Mutating a nanobody against a HicB family antitoxin

The target is a bacterial HicB family antitoxin from a type II toxin-antitoxin system.

Target sequence: MNTPTSLDPNDYEVLIRRRGETDYASYCPQLAIMIKGSAHEEVEEAMKKVVLDHIDSLKSSGSVTTEAH

Starting nanobody, numbered sequentially along the chain: EVQLVESGGGLVQPGGSLRLSCAASGRTFNIPSLAWYRQAPGKGRELVAGISHTGDTKYADSVKGRFTISRDNAKNTLYLQMNSLRPEDTAVYYCVAKQLVPPNGLPNVYEIKEYWGQGTLVTVSS

Predicted starting complex, target first:
């Protein structure tokens, strides 16, 4: 599945795992990236930002042409 | 690593204004997110305001409309403009940066690292 080339944020999953009271991780399978932190919201927001940065990178380098009028 | 130094705290009357500054140094070229936290006497630390690298801001409900967070990327400096100050705003104010640090031993595994300044005291009293 070629999900890492999608421009739709909803195609990227953010999976949250708690390993302890202050030991959380988020994982995005499509990017194969894990972020470790101390709170649920912390690791969730960080991964969402990584996903958006990835999508922005695709727009810059992926030869997606913006229609000009 | 990042060093953060706050300044601009002091004594001010109710209804007054202060501008806090936070100078960032070290590995700071693209600090992704910065925030102000405060700790009032006998209380825990609470978020006051945050700003992302894209300029998106958020505020605690208790300060909305009175405080404005901003950043100057050219100077690596974070600001907090505090207007209409109240006695309950009395606290030590901390500058905080959160960064994703690069993989350490495992591919594609990052950690969120928090960097805190020493704090600057704001006292609102007549």
């Amino acid at each position: 599945m070629n999900t890492p080339t999608s421009l739709d944020p909803n195609d990227y999953e953010v999976l949250i795992r708690r390993r302890g009271e202050t030991d959380y991780a988020s994982y995005c399978p499509q990017l194969a990236i894990m972020i470790k932190g101390s709170a649920h919201e912390e690791v969730e927001e960080a991964m969402k930002k990584v996903v958006l940065d990835h999508i922005d990178s695709l727009k810059s380098s992926g030869s997606v042409t913006t229609e000009a009028h | 690593e990042v060093q953060l130094v706050e300044s601009g705290g002091g004594l001010v009357q109710p209804g007054g204004s202060l501008r806090l500054s936070c100078a960032a140094s070290g590995r700071t070229f693209n600090i992704p997110s910065l925030a102000w936290y405060r700790q009032a006497p006998g209380k825990g630390r609470e978020l006051v305001a945050g700003i992302s690298h894209t300029g998106d801001t958020k505020y605690a409900d208790s300060v909305k409309g009175r405080f404005t967070i901003s950043r100057d990327n050219a100077k690596n400096t974070l600001y907090l403009q505090m207007n209409s100050l109240r006695p309950e705003d009395t606290a030590v104010y901390y500058c905080v940066a959160k960064q994703l640090v690069p993989p350490n031993g495992l591919p594609n595994v990052y950690e969120i690292k928090e960097y805190w300044g020493q704090g600057t005291l704001v006292t609102v009293s007549s």

All structures and binding outcomes here are computed by a model, not measured.

What happens when the nanobody's histidine 53 goes to aspartate and tyrosine 110 to isoleucine? His53, in CDR2, rests against target Lys49. Tyr110, in CDR3, touches target Ile33 and forms backbone hydrogen bonds with Met34 and Lys36.

Prediction: Affinity is lower, so the starting design remains the parent sequence. The model cannot place this variant reliably, and neither mutation can be singled out.

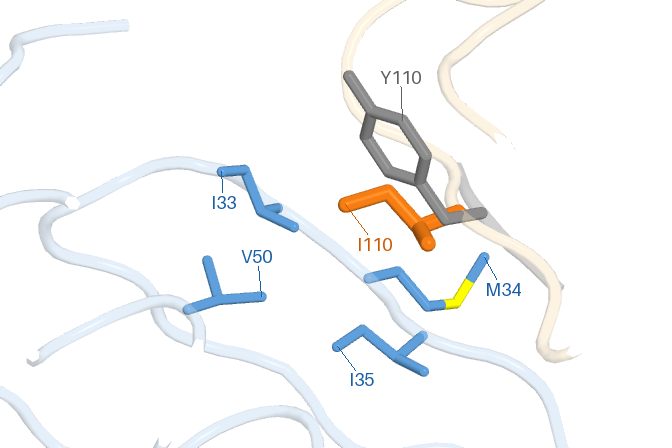
Tyrosine 110 to isoleucine, with the old side chain gray, the new one orange, and target Ile33, Met34, Ile35 and Val50 blue. The close-ups each come from a single predicted structure, whose polar contacts are dashed; some don't hold up in repeat predictions, and the text doesn't count them.

What about leucine 100 to lysine, where CDR3 meets target Ile35?

Prediction: The variant is less likely to bind, by the model, and its pose is uncertain. A charge is probably unwelcome beside this hydrophobic residue.

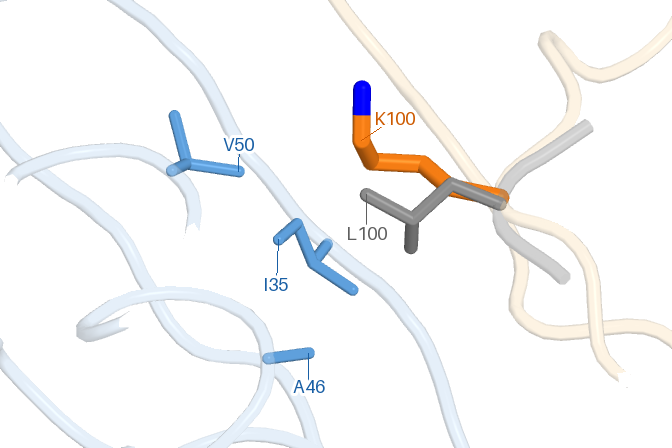
Leucine 100 to lysine, with target Ile35, Ala46 and Val50.

How does CDR3 take lysine 98 to arginine plus asparagine 108 to isoleucine? Lys98 forms a salt bridge with target Glu42, while Asn108 touches target Ile33 and hydrogen-bonds to the backbone of Ala32 and Met34.

Prediction: Modelled affinity is far lower. With no dependable structure, the effects of the two mutations cannot be separated in this step.

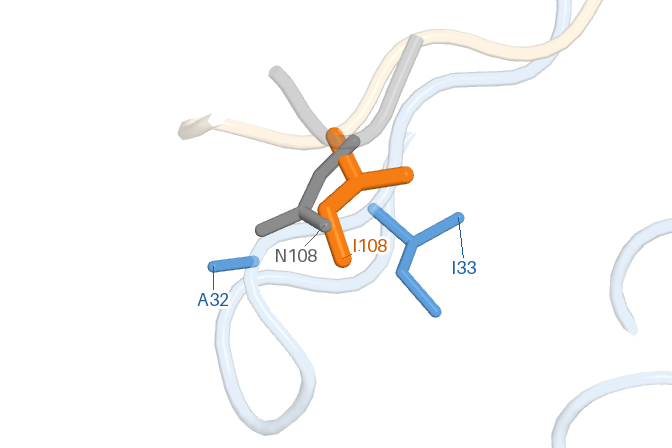
Asparagine 108 to isoleucine, with target Ala32 and Ile33.

Does proline 103 to isoleucine matter? This CDR3 proline has no consistent contact with the target.

Prediction: Binding is more likely, by the model, and this becomes the parent sequence. Ile103 only grazes target Lys36, but nanobody Val109 gains contact with target Met34. Removing proline's backbone constraint may let the loop settle more comfortably.

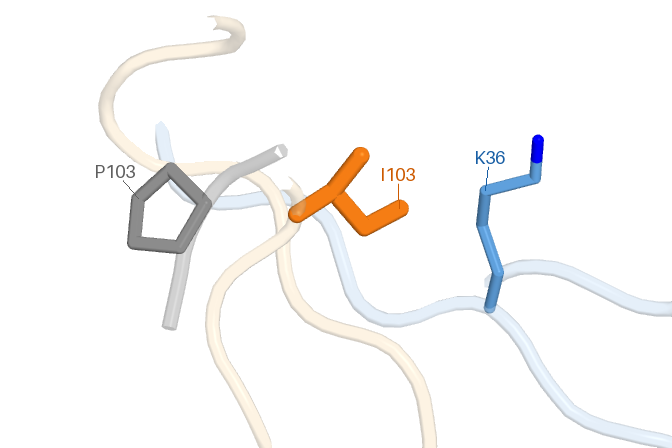
Proline 103 to isoleucine, with target Lys36.

What does histidine 53 to tryptophan do at the contact with target Lys49?

Prediction: Computed affinity is about the same, and the parent sequence stays. Trp53 lies against target Glu45 and Ala46, while nanobody Pro32 and Ile112 lose touch with that alanine. The gains and losses may cancel.

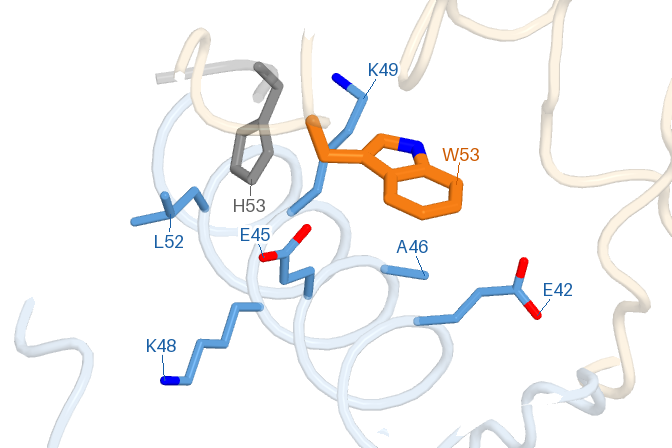
Histidine 53 to tryptophan, with target residues including Glu45, Ala46 and Lys49.

What does asparagine 108 to isoleucine do alone? In the parent sequence, Asn108 touches target Ile33 and pairs with the backbone of Met34.

Prediction: The model finds this variant far less likely to bind. Ile108 keeps the same contacts, so they do not explain the result. Asparagine may support a loop shape that suits a beta-branched residue poorly.

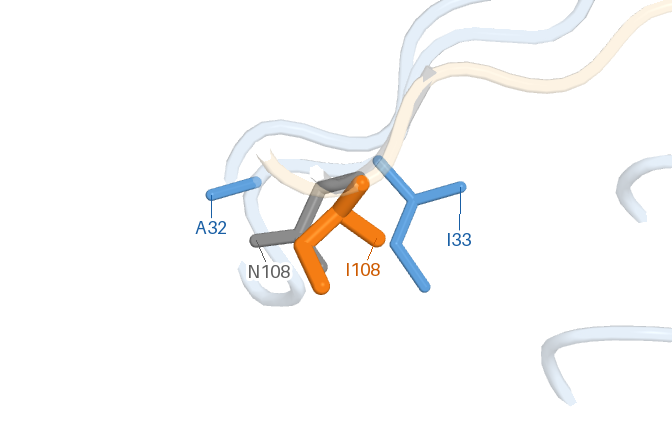
Asparagine 108 to isoleucine, beside target Ala32 and Ile33.

How does leucine 100 to isoleucine fare against target Ile35?

Prediction: Expected affinity is higher, and the mutation is kept. Ile100 holds on to target Ile35 and also reaches Ala46. Moving the side chain's branch point seems to improve the fit between the target's strand and helix while keeping the site hydrophobic.

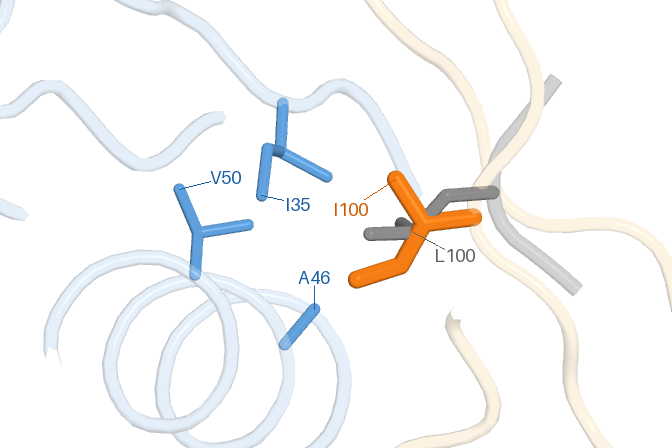
Leucine 100 to isoleucine, with target Ile35, Ala46 and Val50.

What does histidine 53 to tryptophan do in this parent sequence, where His53 touches target Lys48 and Lys49?

Prediction: The nanobody is more likely to bind, by the model, and Trp53 is carried forward. It keeps both lysine contacts, reaches target Leu52 and hydrogen-bonds to the backbone of Glu45. The same mutation was neutral before, so Ile100 may shift the interface enough for the broad ring to lie along the helix.

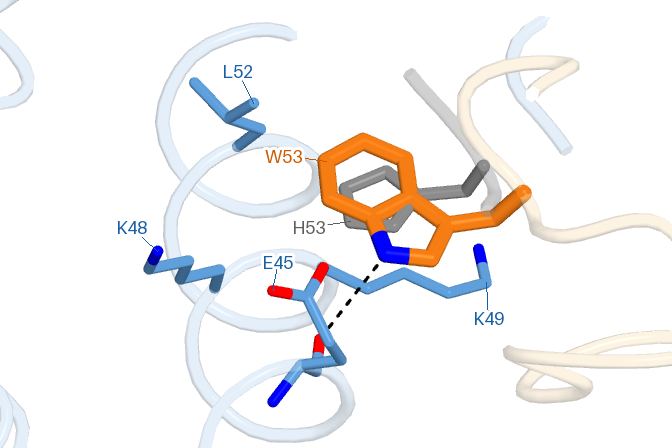
Histidine 53 to tryptophan, with target Glu45, Lys48, Lys49 and Leu52.

What follows from proline 32 to leucine together with isoleucine 112 to valine? Pro32, in CDR1, touches target Ala46 and Lys49. Ile112, in CDR3, contacts target Ile35, Glu42, Val43 and Ala46 and pairs with the backbone of Lys36.

Prediction: Modelled affinity is higher, and both mutations join the parent sequence. Leu32 meets target Glu45 and Ala46, while Val112 retains only the Glu42 contact and backbone pairing. Nanobody Trp53 now hydrogen-bonds to the side chain of target Glu45, and nanobody Glu111 reaches target Lys36. Packing is lost between nanobody Ile100 and target Ile35, and between nanobody Lys98 and target Glu42. The interface appears to resettle, and neither mutation can take sole credit.

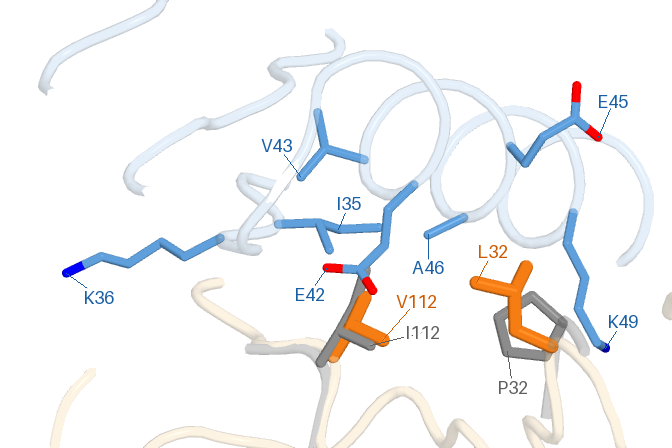
Proline 32 to leucine and isoleucine 112 to valine, with target residues including Lys36, Glu42, Glu45 and Ala46.

Does threonine 54 to serine matter? This CDR2 threonine has no consistent contact with the target.

Prediction: Binding is about as likely as before, by the model, and Thr54 stays. Serine makes no lasting contact either, so the missing methyl group probably matters little.

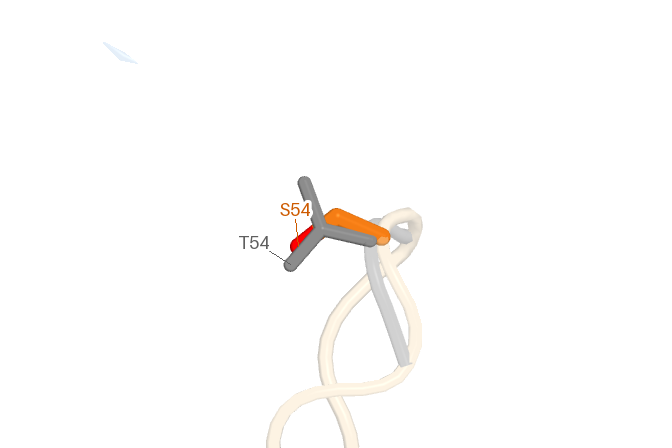
Threonine 54 to serine, with no target residue close enough to draw.

What about isoleucine 100 to glutamine with valine 109 to tryptophan? Ile100 touches target Ala46, and Val109 lies against target Met34 and Lys36.

Prediction: Computed affinity is much lower, and no reliable pose emerges. Polarity at 100, bulk at 109 or both could be responsible.

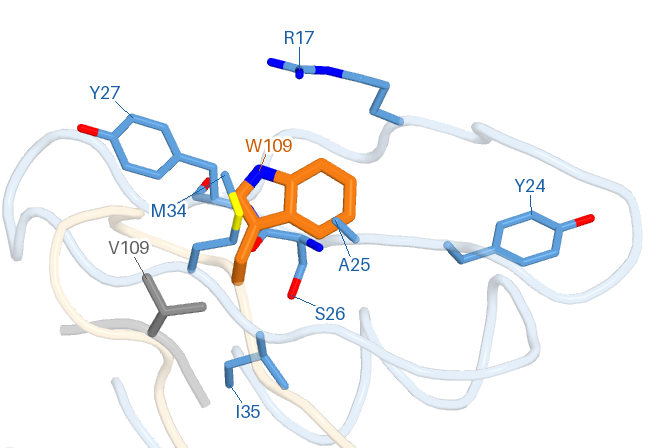
Valine 109 to tryptophan, overlaid on the parent sequence's pose, with target residues including Tyr24, Tyr27 and Met34.

How do leucine 32 to asparagine and tyrosine 110 to tryptophan fare together? Leu32 contacts target Glu45 and Ala46, while Tyr110 touches target Ile33 and pairs with the strand's backbone.

Prediction: By the model, binding is far less likely. Trp110 adds contacts with target Ile35 and Val50, but Asn32 keeps only target Ala46. Nanobody Asn108 loses target Ile33, and the hydrogen bond from nanobody Trp53 returns to the backbone of target Glu45. The larger ring may disturb its neighbours, or asparagine may cover the helix poorly.

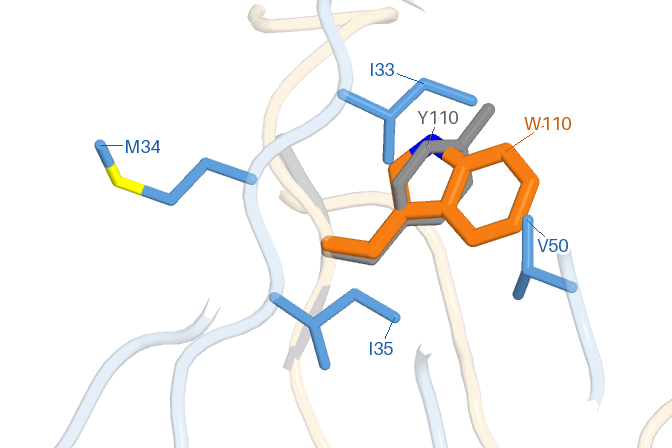
Tyrosine 110 to tryptophan, with target Ile33, Met34, Ile35 and Val50.

What comes of tryptophan 53 to leucine? The ring hydrogen-bonds to target Glu45 and covers Lys48, Lys49 and Leu52.

Prediction: This step lowers predicted affinity. Leu53 touches only target Lys49, probably because it lacks tryptophan's reach, and its side chain has no hydrogen bond donor.

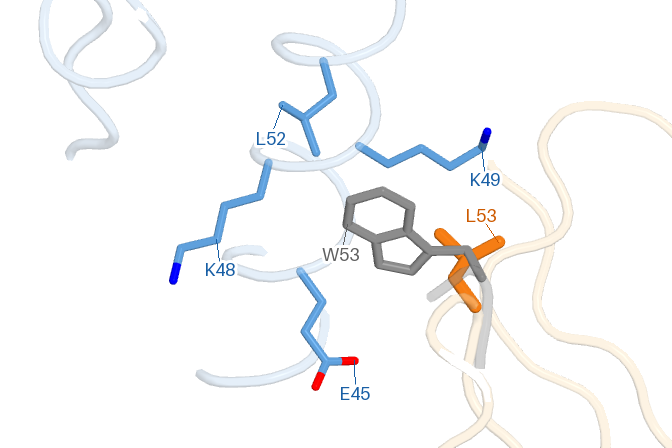
Tryptophan 53 to leucine, with target Glu45, Lys48, Lys49 and Leu52.

How about isoleucine 103 to leucine, where the nanobody just brushes target Lys36?

Prediction: Expected affinity is essentially unchanged, and Ile103 stays. Leucine makes the same faint contact, which fits the idea that losing proline matters more here than the exact shape of its replacement.

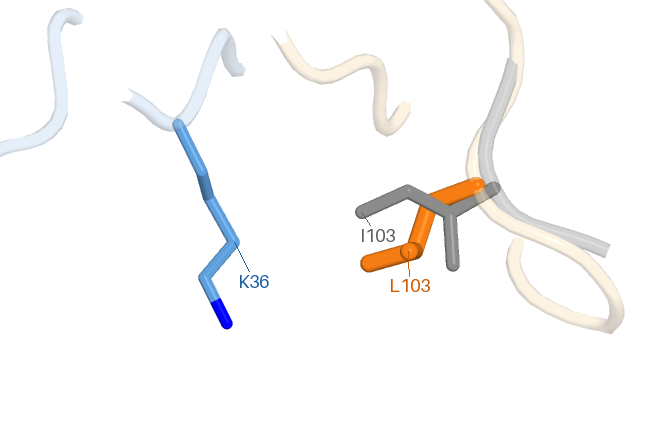
Isoleucine 103 to leucine, with target Lys36.

What does tyrosine 110 to asparagine do? Tyr110 leans on target Ile33, with its backbone bonded to Met34 and Lys36.

Prediction: The variant is less likely to bind, by the model. Asn110 keeps the pairing, adds a hydrogen bond to the backbone of target Met34 and trades Ile33 for Ile35. Nanobody Trp53, Lys98 and Asn108 also gain contacts, but these apparently do not make up for the missing aromatic ring.

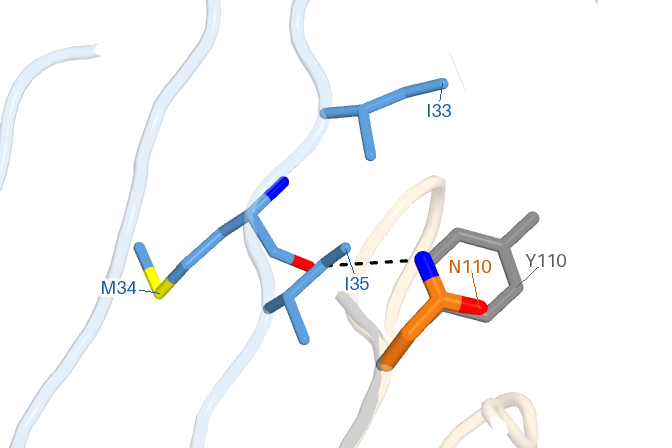
Tyrosine 110 to asparagine, with target Ile33, Met34 and Ile35.

What happens with glutamate 111 to tyrosine, where CDR3 rests against target Lys36?

Prediction: Modelled affinity is far lower, and the pose is too uncertain to read. Losing a negative charge beside the lysine is one possible cause, and crowding by the ring is another.

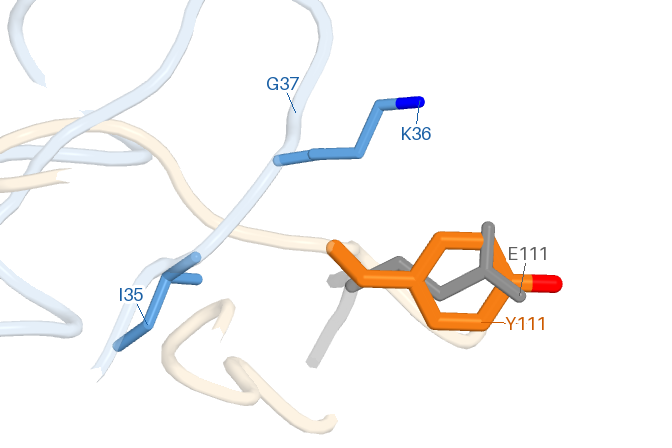
Glutamate 111 to tyrosine, overlaid on the parent sequence's pose, with target Ile35, Lys36 and Gly37.

The best design in the series carries proline 32 to leucine, histidine 53 to tryptophan, leucine 100 to isoleucine, proline 103 to isoleucine and isoleucine 112 to valine. Its predicted affinity is far higher than the starting nanobody's, and the model is confident about its interface.

Final sequence: EVQLVESGGGLVQPGGSLRLSCAASGRTFNILSLAWYRQAPGKGRELVAGISWTGDTKYADSVKGRFTISRDNAKNTLYLQMNSLRPEDTAVYYCVAKQIVPINGLPNVYEVKEYWGQGTLVTVSS

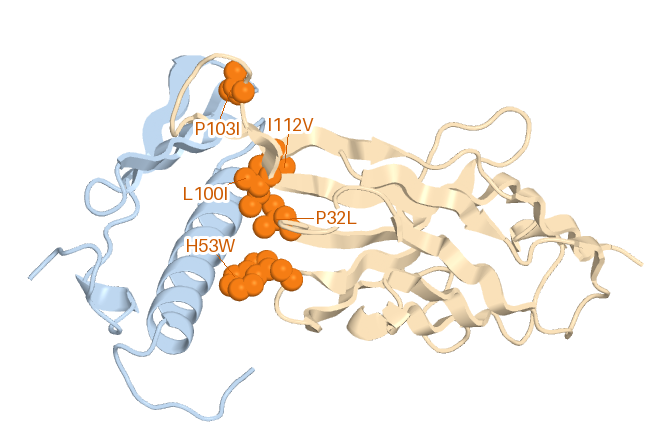
The whole final complex, with the target pale blue, the nanobody pale orange and the side chains that differ from the start as orange spheres.

The predictions favor a binder that engages both a strand and a helix of this target. Along the strand, nanobody Asn108, Tyr110 and Val112 pair with the backbone of target Met34 and Lys36. Side chains matter here too: the model prefers asparagine at 108 and tyrosine at 110 against target Ile33, and glutamate at 111 beside target Lys36. Compact valines serve at 109 and 112, and isoleucine or leucine does better than proline at 103.

On the helix, the favored design has lysine at 98 for a salt bridge with target Glu42, hydrophobic leucine at 32 and isoleucine at 100 against target Ala46, and, with Ile100 in place, tryptophan at 53 spanning target Glu45 to Leu52.

Single mutations argue against giving the nanobody Leu53, Lys100, Ile108, Asn110 or Tyr111. Asn32, Asp53, Arg98, Gln100, Trp109, Ile110 and Trp110 appear only in pairs with lower predicted affinity, so the case against each is less certain.